Client: The target is the bacterial protein KduD: MNNAGIIRRADAIDFTEKDWDDVLNINLKTVFFFSQAAARQDMKQGTGGKIINVASMLSFQGGIRVPSYTASKSGVMGITRLMANEWAKHGINANAIAPGYMATNNTAPIRADEARNRSIQERIPADRWGTPEDLAGPVVFLASQASNYVNGHTLAVDGGWLAR

The starting design is a 75-residue minibinder: SDDDDDNVLELRLIVVDYKKDGSIKVADVFITFNEDKDEFTLRIGDFEKTVKRDDDGNIESLVKIFEKLLEEIFQ

Folding the sequences together gives this model.
């Protein structure tokens, strides 16, 4: 599974308001209002449900040269907690998944570069890139009744990246 | 540049709705943004719809389309 959204890159001291606004509007505003629409629909029926947002390693770490992306992914984690606080009483479990370094089409150039690939892989305790299949079980857990007492949590699926 | 290379192109949201009859409805929602065309593409299962981003950066049109799809899926 790929993480989604846009990224704009510049040293933080040079970052523009346009790149800030674009990333937040696309990456964060969209997540909030889609989650809101989903919750409203579920509340009409009153039978409970699940919302699973997609965060990032940059919900937990700062990164470099991507201040608006870091803000957006930290924001996804923050609003997931708020959604849980306000909507759990309606039987809605709001949680998030934070994928680690994943082998996707977007990361193929890095993985083909032996030095860059080794630099990243050596820092992953599982000693391999993750795959979209690695996210499937965690998604099933958070989407199923097995997670009925899990609220406002951002589950890292990262091969141990954040545990280091 | 190891801070961002796996974080491009799709937004994803999984929504689960439990029905009174005990059945379960799932919307695995994928949203892709094409920067060149300034367009969102919303995909849920076999359904796909492309929508131009509103001029003000407003996403109301996209959200309304999503609301209608959810109503159909979760009926």
């Amino acid at each position: 599974m790929n993480n989604a959204g846009i990224i704009r890159r510049a040293d933080a001291i040079d970052f523009t308001e346009k790149d800030w606004d674009d990333v937040l509007n696309i990456n964060l505003k969209t997540v909030f209002f889609f989650s809101q629409a989903a919750a409203r629909q579920d509340m009409k029926q009153g039978t409970g449900g699940k919302i699973i947002n997609v965060a990032s390693m940059l919900s937990f770490q700062g990164g470099i040269r991507v201040p608006s992306y870091t803000a957006s992914k930290s924001g996804v984690m923050g609003i997931t907690r708020l959604m849980a606080n306000e909507w759990a009483k309606h039987g809605i479990n709001a949680n998030a998944i934070a994928p680690g370094y994943m082998a996707t089409n977007n990361t193929a150039p890095i993985r083909a570069d032996e030095a860059r690939n080794r630099s990243i892989q050596e820092r992953i305790p599982a000693d391999r890139w993750g795959t979209p299949e690695d996210l499937a079980g965690p998604v099933v857990f958070l989407a199923s009744q097995a997670s009925n007492y899990v609220n406002g949590h951002t589950l890292a699926v990262d091969g141990g990246w954040l545990a280091r | 540049s190891d801070d961002d290379d796996d974080n491009v192109l799709e937004l994803r949201l999984i929504v689960v709705d439990y029905k009174k009859d005990g059945s379960i409805k799932v919307a695995d929602v994928f949203i892709t943004f094409n920067e060149d065309k300034d367009e969102f593409t919303l995909r849920i299962g076999d359904f796909e719809k492309t929508v131009k981003r509103d001029d003000d950066g407003n996403i109301e049109s996209l959200v309304k389309i999503f609301e209608k799809l959810l109503e159909e899926i979760f009926q």

Where does it sit?

Consultant: The binder's first strand pairs with the target strand around K50 and I52, while its sheet and second helix cover the target helix bearing I26, F34 and A38. Every structure and binding change here is a computed prediction, with no laboratory measurement behind it. Each design is compared with the reference, the best so far, which begins as the starting sequence.

Client: What does the binder swap L9→I do?

Consultant: Predicted affinity holds steady, so the reference stays. This loop residue trades contact with target N106 for contact with G5 and I6, apparently an even exchange.

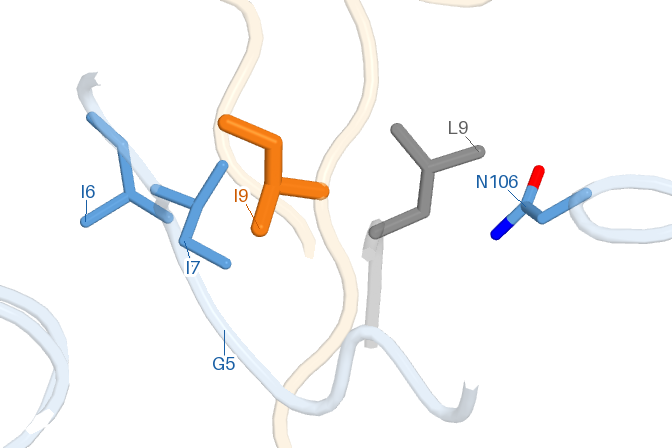
L9→I near target G5, I6, I7 and N106, with the old side chain gray, the new one orange and target residues blue. The close-ups each come from a single predicted structure, whose polar contacts are dashed; the discussion ignores those that don't recur across predictions.

Client: And V8→Y/R12→N?

Consultant: That design ranks lower. The tyrosine gives a previously unengaged loop position contacts with target N3, G5 and I6. On the first strand, R12's packing against target V54 gives way to a backbone hydrogen bond, and the binder shifts. Neither swap can be blamed alone.

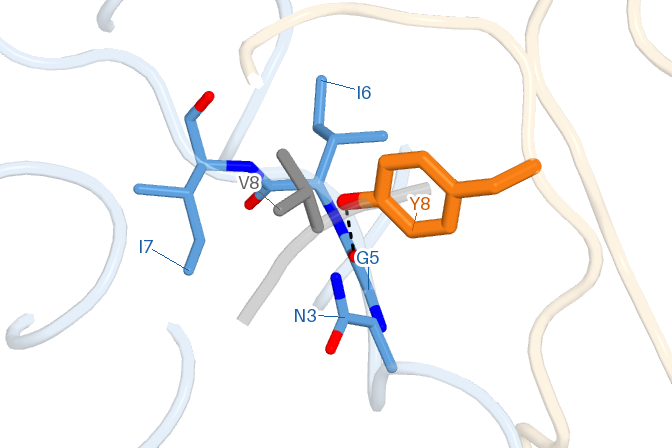
V8→Y near target N3, G5, I6 and I7, with the old binder overlaid on the new pose.

Client: What about D17→P?

Consultant: It is predicted to destabilize the complex greatly. Proline removes a negative charge near target D42, but the binder moves and its Y18 loses a backbone hydrogen bond to target G48. Proline's constrained backbone probably suits this strand poorly.

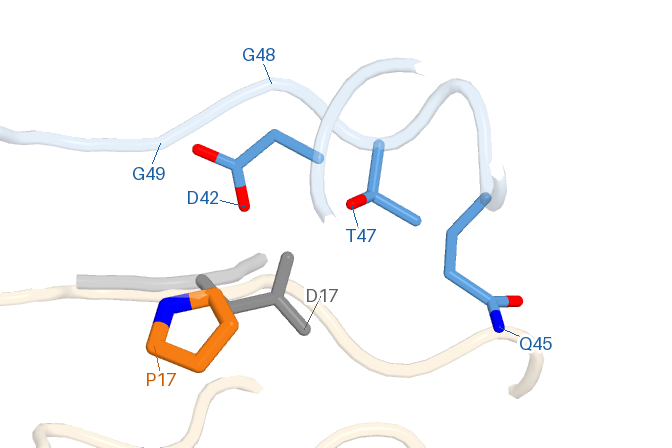
D17→P beside target D42, Q45 and T47 to G49.

Client: How does Y18→D fare?

Consultant: Predicted affinity falls sharply. The tyrosine lies against target G48, G49, K50 and Q145, whereas aspartate only grazes T47. The binder shifts, and its I14 unpairs from target I52. The ring likely anchors this end of the strand.

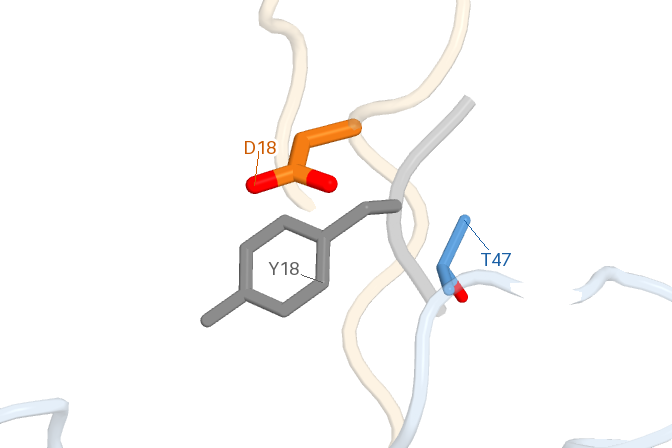
Y18→D near target T47, with the old binder overlaid on the new pose.

Client: Suppose we take L42→V/F66→M.

Consultant: The modelled interface deteriorates badly. On the binder's third strand, position 42 loses its faint contact with target F34. On the second helix, methionine keeps F34 but loses A37, and the pose changes. Together the swaps may leave this hydrophobic patch underfilled.

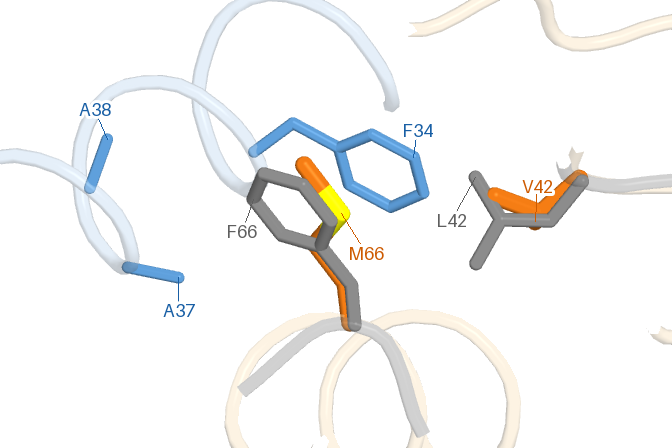
L42→V/F66→M around target F34, A37 and A38.

Client: What happens with K19→Y?

Consultant: It ranks far lower. Tyrosine keeps the hydrogen bond to target Q45 and packs against T47 instead of Q45, but the binder's neighboring Y18 loses its backbone bonds to T47 and G48. The bulky ring may disturb that pairing.

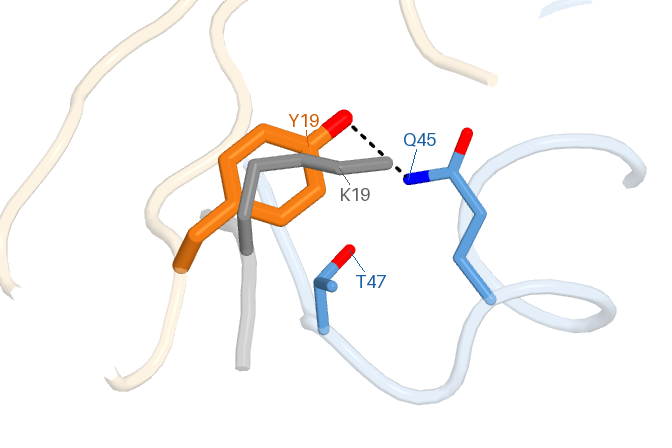
K19→Y beside target Q45 and T47.

Client: And R12→E/L13→V?

Consultant: It is greatly inferior by the score. The original strand residues rest on target V54 and F34, respectively. The new design cannot be placed reliably, so there are no trustworthy contacts to explain the drop.

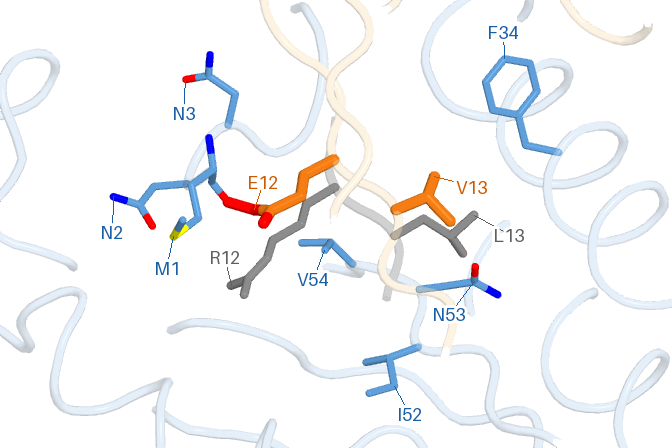
R12→E/L13→V with target residues including F34, I52 and V54.

Client: What does D6→N/R12→I give?

Consultant: A large fall in predicted affinity. In the first helix, position 6 loses faint contacts with target Y101 and T107. Isoleucine hardly reaches target V54, and the shifted binder loses I14's pairing with target I52. Every design replacing R12 fares worse, though each includes another swap.

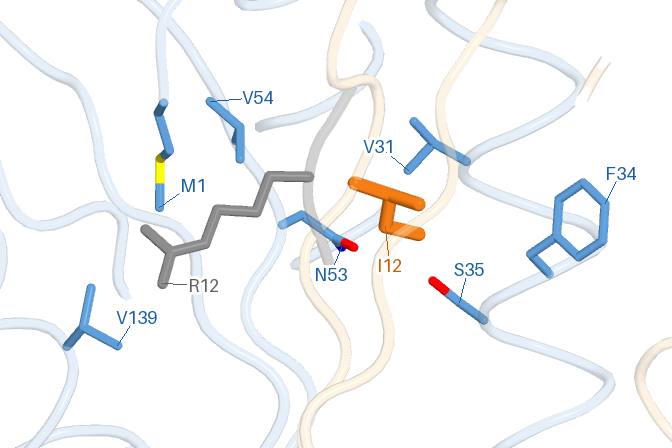
R12→I with target residues including N53, V54 and V139.

Client: How about V16→R?

Consultant: This swap is predicted to destabilize the complex severely. Valine pairs its backbone with target K50 and packs against K50 and A143. Arginine loses those contacts and brings a positive charge near that lysine, and the binder moves. Both bulk and repulsion are plausible causes.

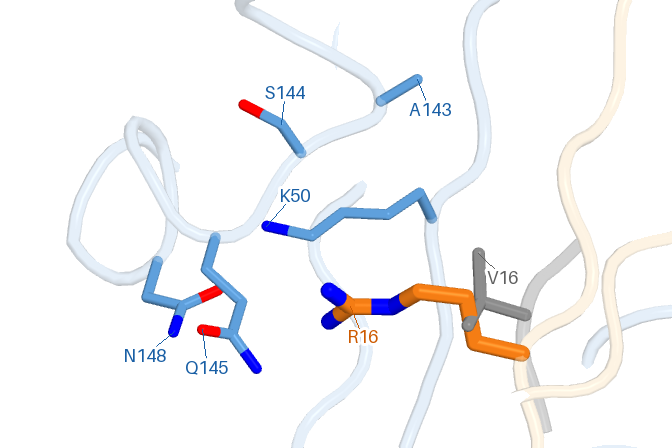
V16→R near target K50, A143 and Q145, with the old binder overlaid on the new pose.

Client: And Y18→F/F66→L?

Consultant: The modelled interface deteriorates. Phenylalanine keeps the backbone bonds and most of the packing at 18, but lacks the hydroxyl that bonds to target A143. Leucine at 66 retains target F34 and loses A37. This design alone cannot separate the two effects.

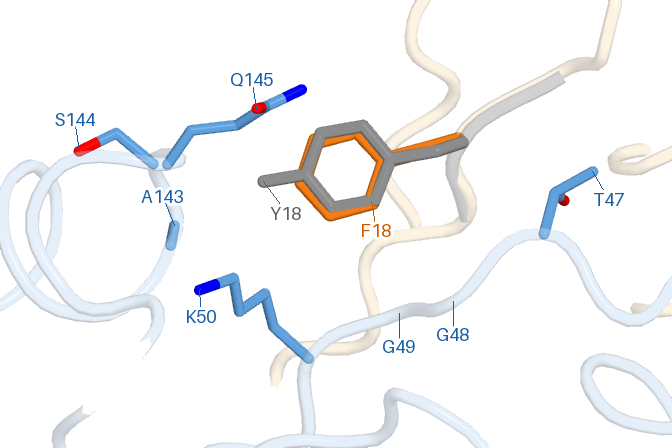
Y18→F among target T47 to K50 and A143 to Q145.

Client: What comes of E71→D?

Consultant: It ranks about level with the reference. The shorter side chain, on the second helix, exchanges a salt bridge with target K44 for a hydrogen bond to Q41.

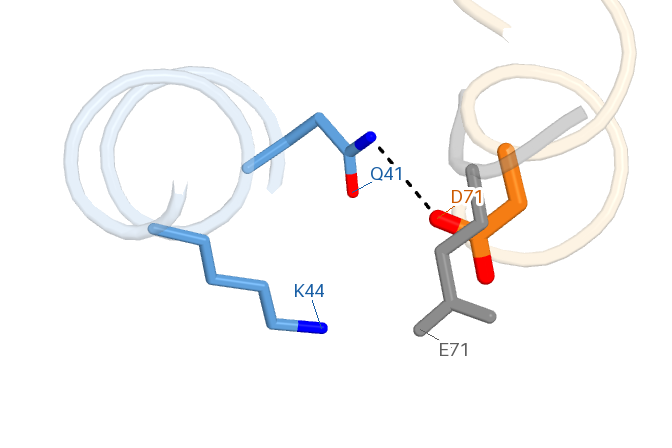
E71→D beside target Q41 and K44.

Client: And E71→K?

Consultant: Predicted affinity is again essentially unchanged. Lysine loses the salt bridge and merely brushes target Q41. Since even charge reversal is tolerated, that bridge seems to contribute little. The starting design is still the reference.

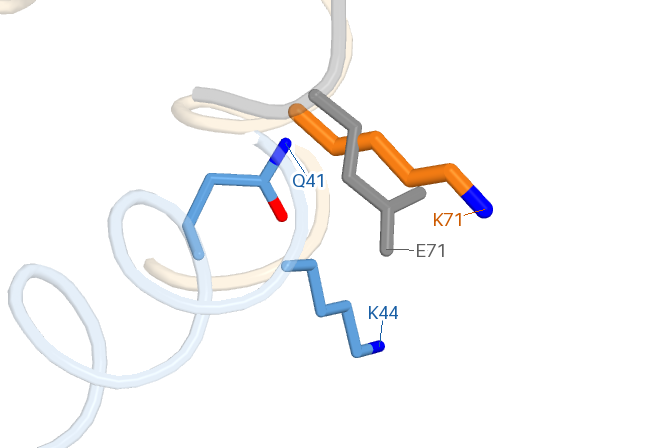
E71→K beside target Q41 and K44.

Client: What does D17→N do?

Consultant: It is predicted to stabilize the complex, and the design becomes the reference. Aspartate sits close to the similarly charged target D42, while asparagine hydrogen-bonds to both D42 and Q45. The neutral amide probably replaces repulsion with attraction, without proline's backbone constraint.

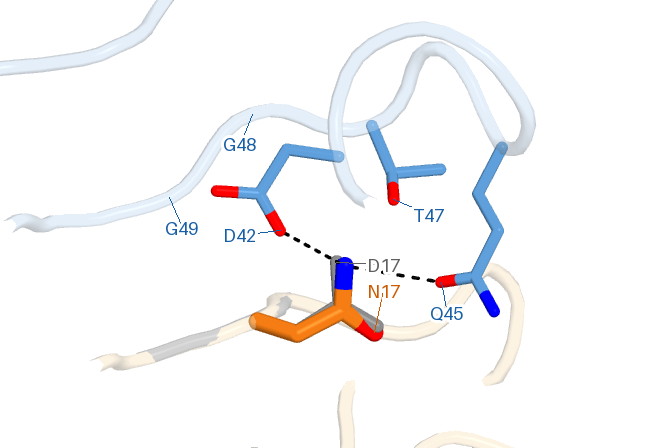
D17→N beside target D42, Q45 and T47 to G49.

Client: With N17 in place, what about V29→Y/V63→L?

Consultant: That is inferior by the score. Position 29, on the second strand, loses its contact with target F34, although leucine on the second helix reaches both F33 and F34. Tyrosine may fit poorly there, but neither swap is isolated.

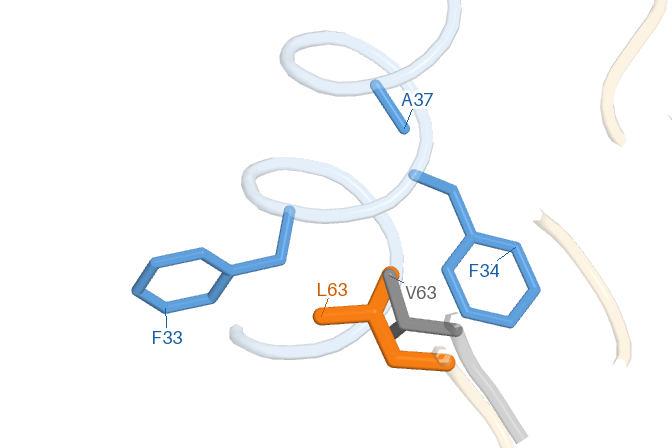
V63→L near target F33, F34 and A37.

Client: And D2→Y/F66→L?

Consultant: Predicted affinity falls. Near the binder's N terminus, tyrosine makes a new contact with target G63, while leucine again keeps F34 and loses A37. That recurring loss suggests F66's ring matters, though it is never replaced on its own.

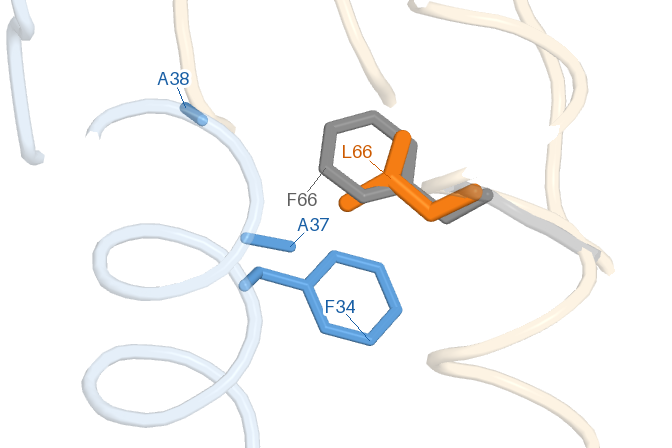
F66→L near target F34, A37 and A38.

Client: What about Y18→F alone?

Consultant: The modelled interface is about as good as before, and the reference keeps Y18. Phenylalanine preserves the backbone bonds and the packing against target G49, K50 and Q145, so the hydroxyl looks dispensable. This points toward F66→L in the earlier pair, although that design lacks N17.

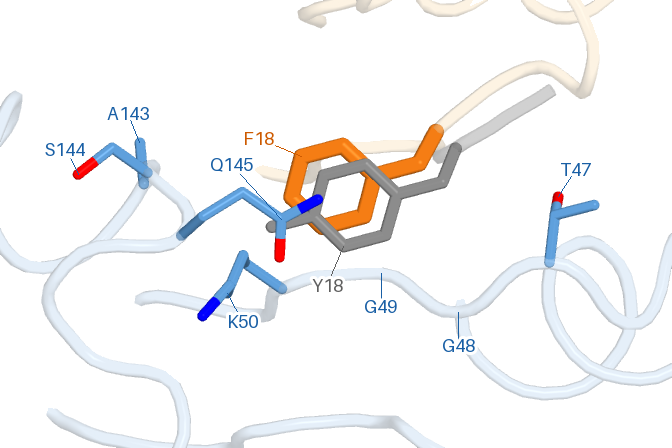
Y18→F among target T47 to K50 and A143 to Q145.

Client: How does V15→W compare?

Consultant: It ranks much lower. Valine rests on target A38, and tryptophan also reaches D42 and I51. However, binder L11 and R12 lose their packing against target I26 and V54. The large ring probably crowds the strand out of its fit.

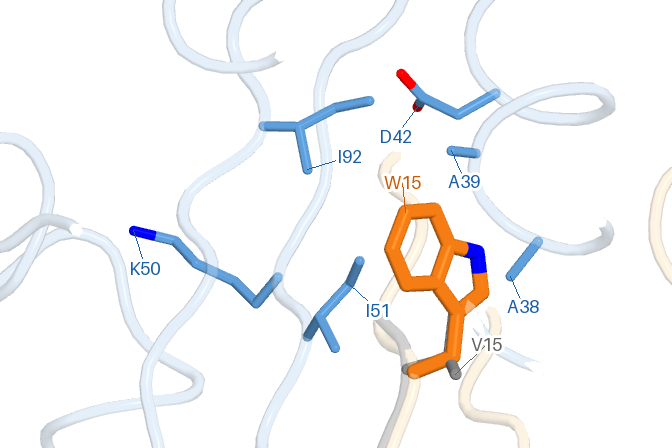
V15→W with target residues including A38, D42 and I51.

Client: And L13→I/F33→Y?

Consultant: The modelled interface improves, so both swaps join N17 in the reference. Isoleucine keeps target F34 and adds S35 and I51, while tyrosine on the second strand retains the contacts with target I6 and I26. A snugger fit at 13 is plausible, but the credit belongs to the pair.

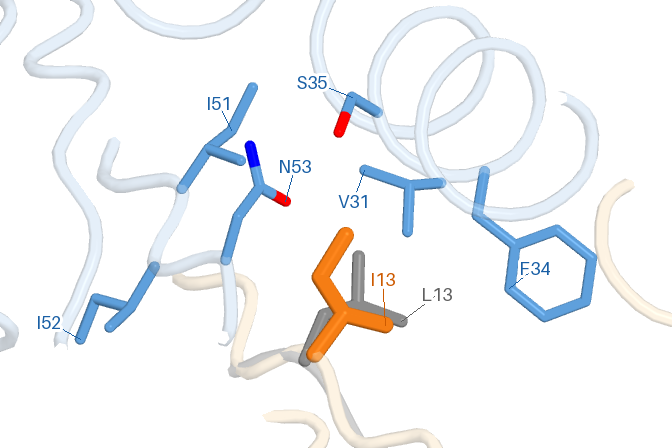
L13→I with target residues including F34, S35 and I51.

Client: What does L9→V do?

Consultant: Predicted affinity barely moves, and the reference stays. Valine packs against target G5 and I6, where leucine makes only glancing contacts in the area. As with isoleucine, the extra contact brings no clear benefit.

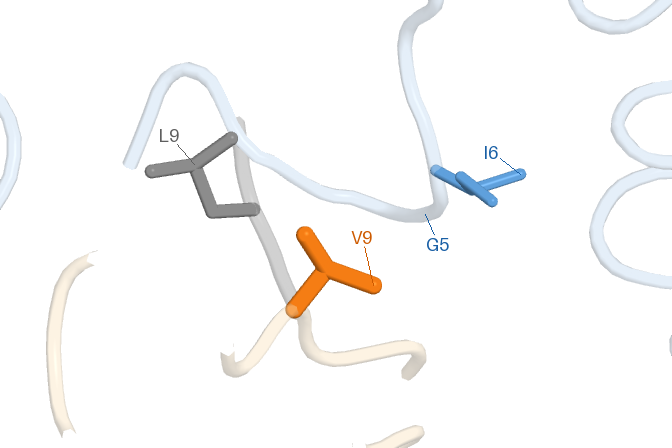
L9→V near target G5 and I6, with the old binder overlaid on the new pose.

Client: Which design is best overall?

Consultant: The one carrying L13→I/D17→N/F33→Y. It ranks far above the start, with a confidently predicted interface. Its sequence is: SDDDDDNVLELRIIVVNYKKDGSIKVADVFITYNEDKDEFTLRIGDFEKTVKRDDDGNIESLVKIFEKLLEEIFQ

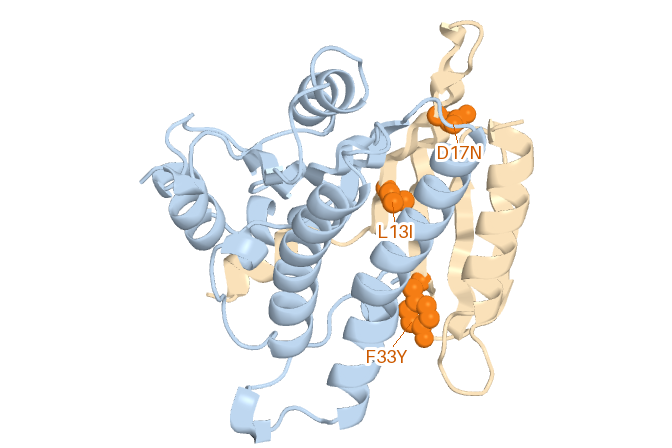
The final complex, with the target pale blue, the binder pale orange and the changed side chains as orange spheres.

Client: So what does this target want from a binder?

Consultant: The predictions favor a well-seated first strand, with binder I14 and V16 paired to target I52 and K50. Along it, they favor compact hydrophobic side chains at 15 and 16, a neutral amide at 17 facing target D42 and Q45, and an aromatic ring at 18. R12 and K19 are best retained, and I13 is favored together with Y33.

Target F34 is the center of a hydrophobic patch covered by binder I13, V29, I31, L42, L62, V63 and F66. Keeping that cluster, including the ring at 66, looks prudent, though the evidence comes from paired swaps. Binder positions 9 and 71 tolerate the alternatives tried.

The predictions argue against like charges near target D42 or K50, proline at 17, loss of the ring at 18, and bulky replacements at 15, 16 or 19, where new contacts come at the expense of the strand's existing fit.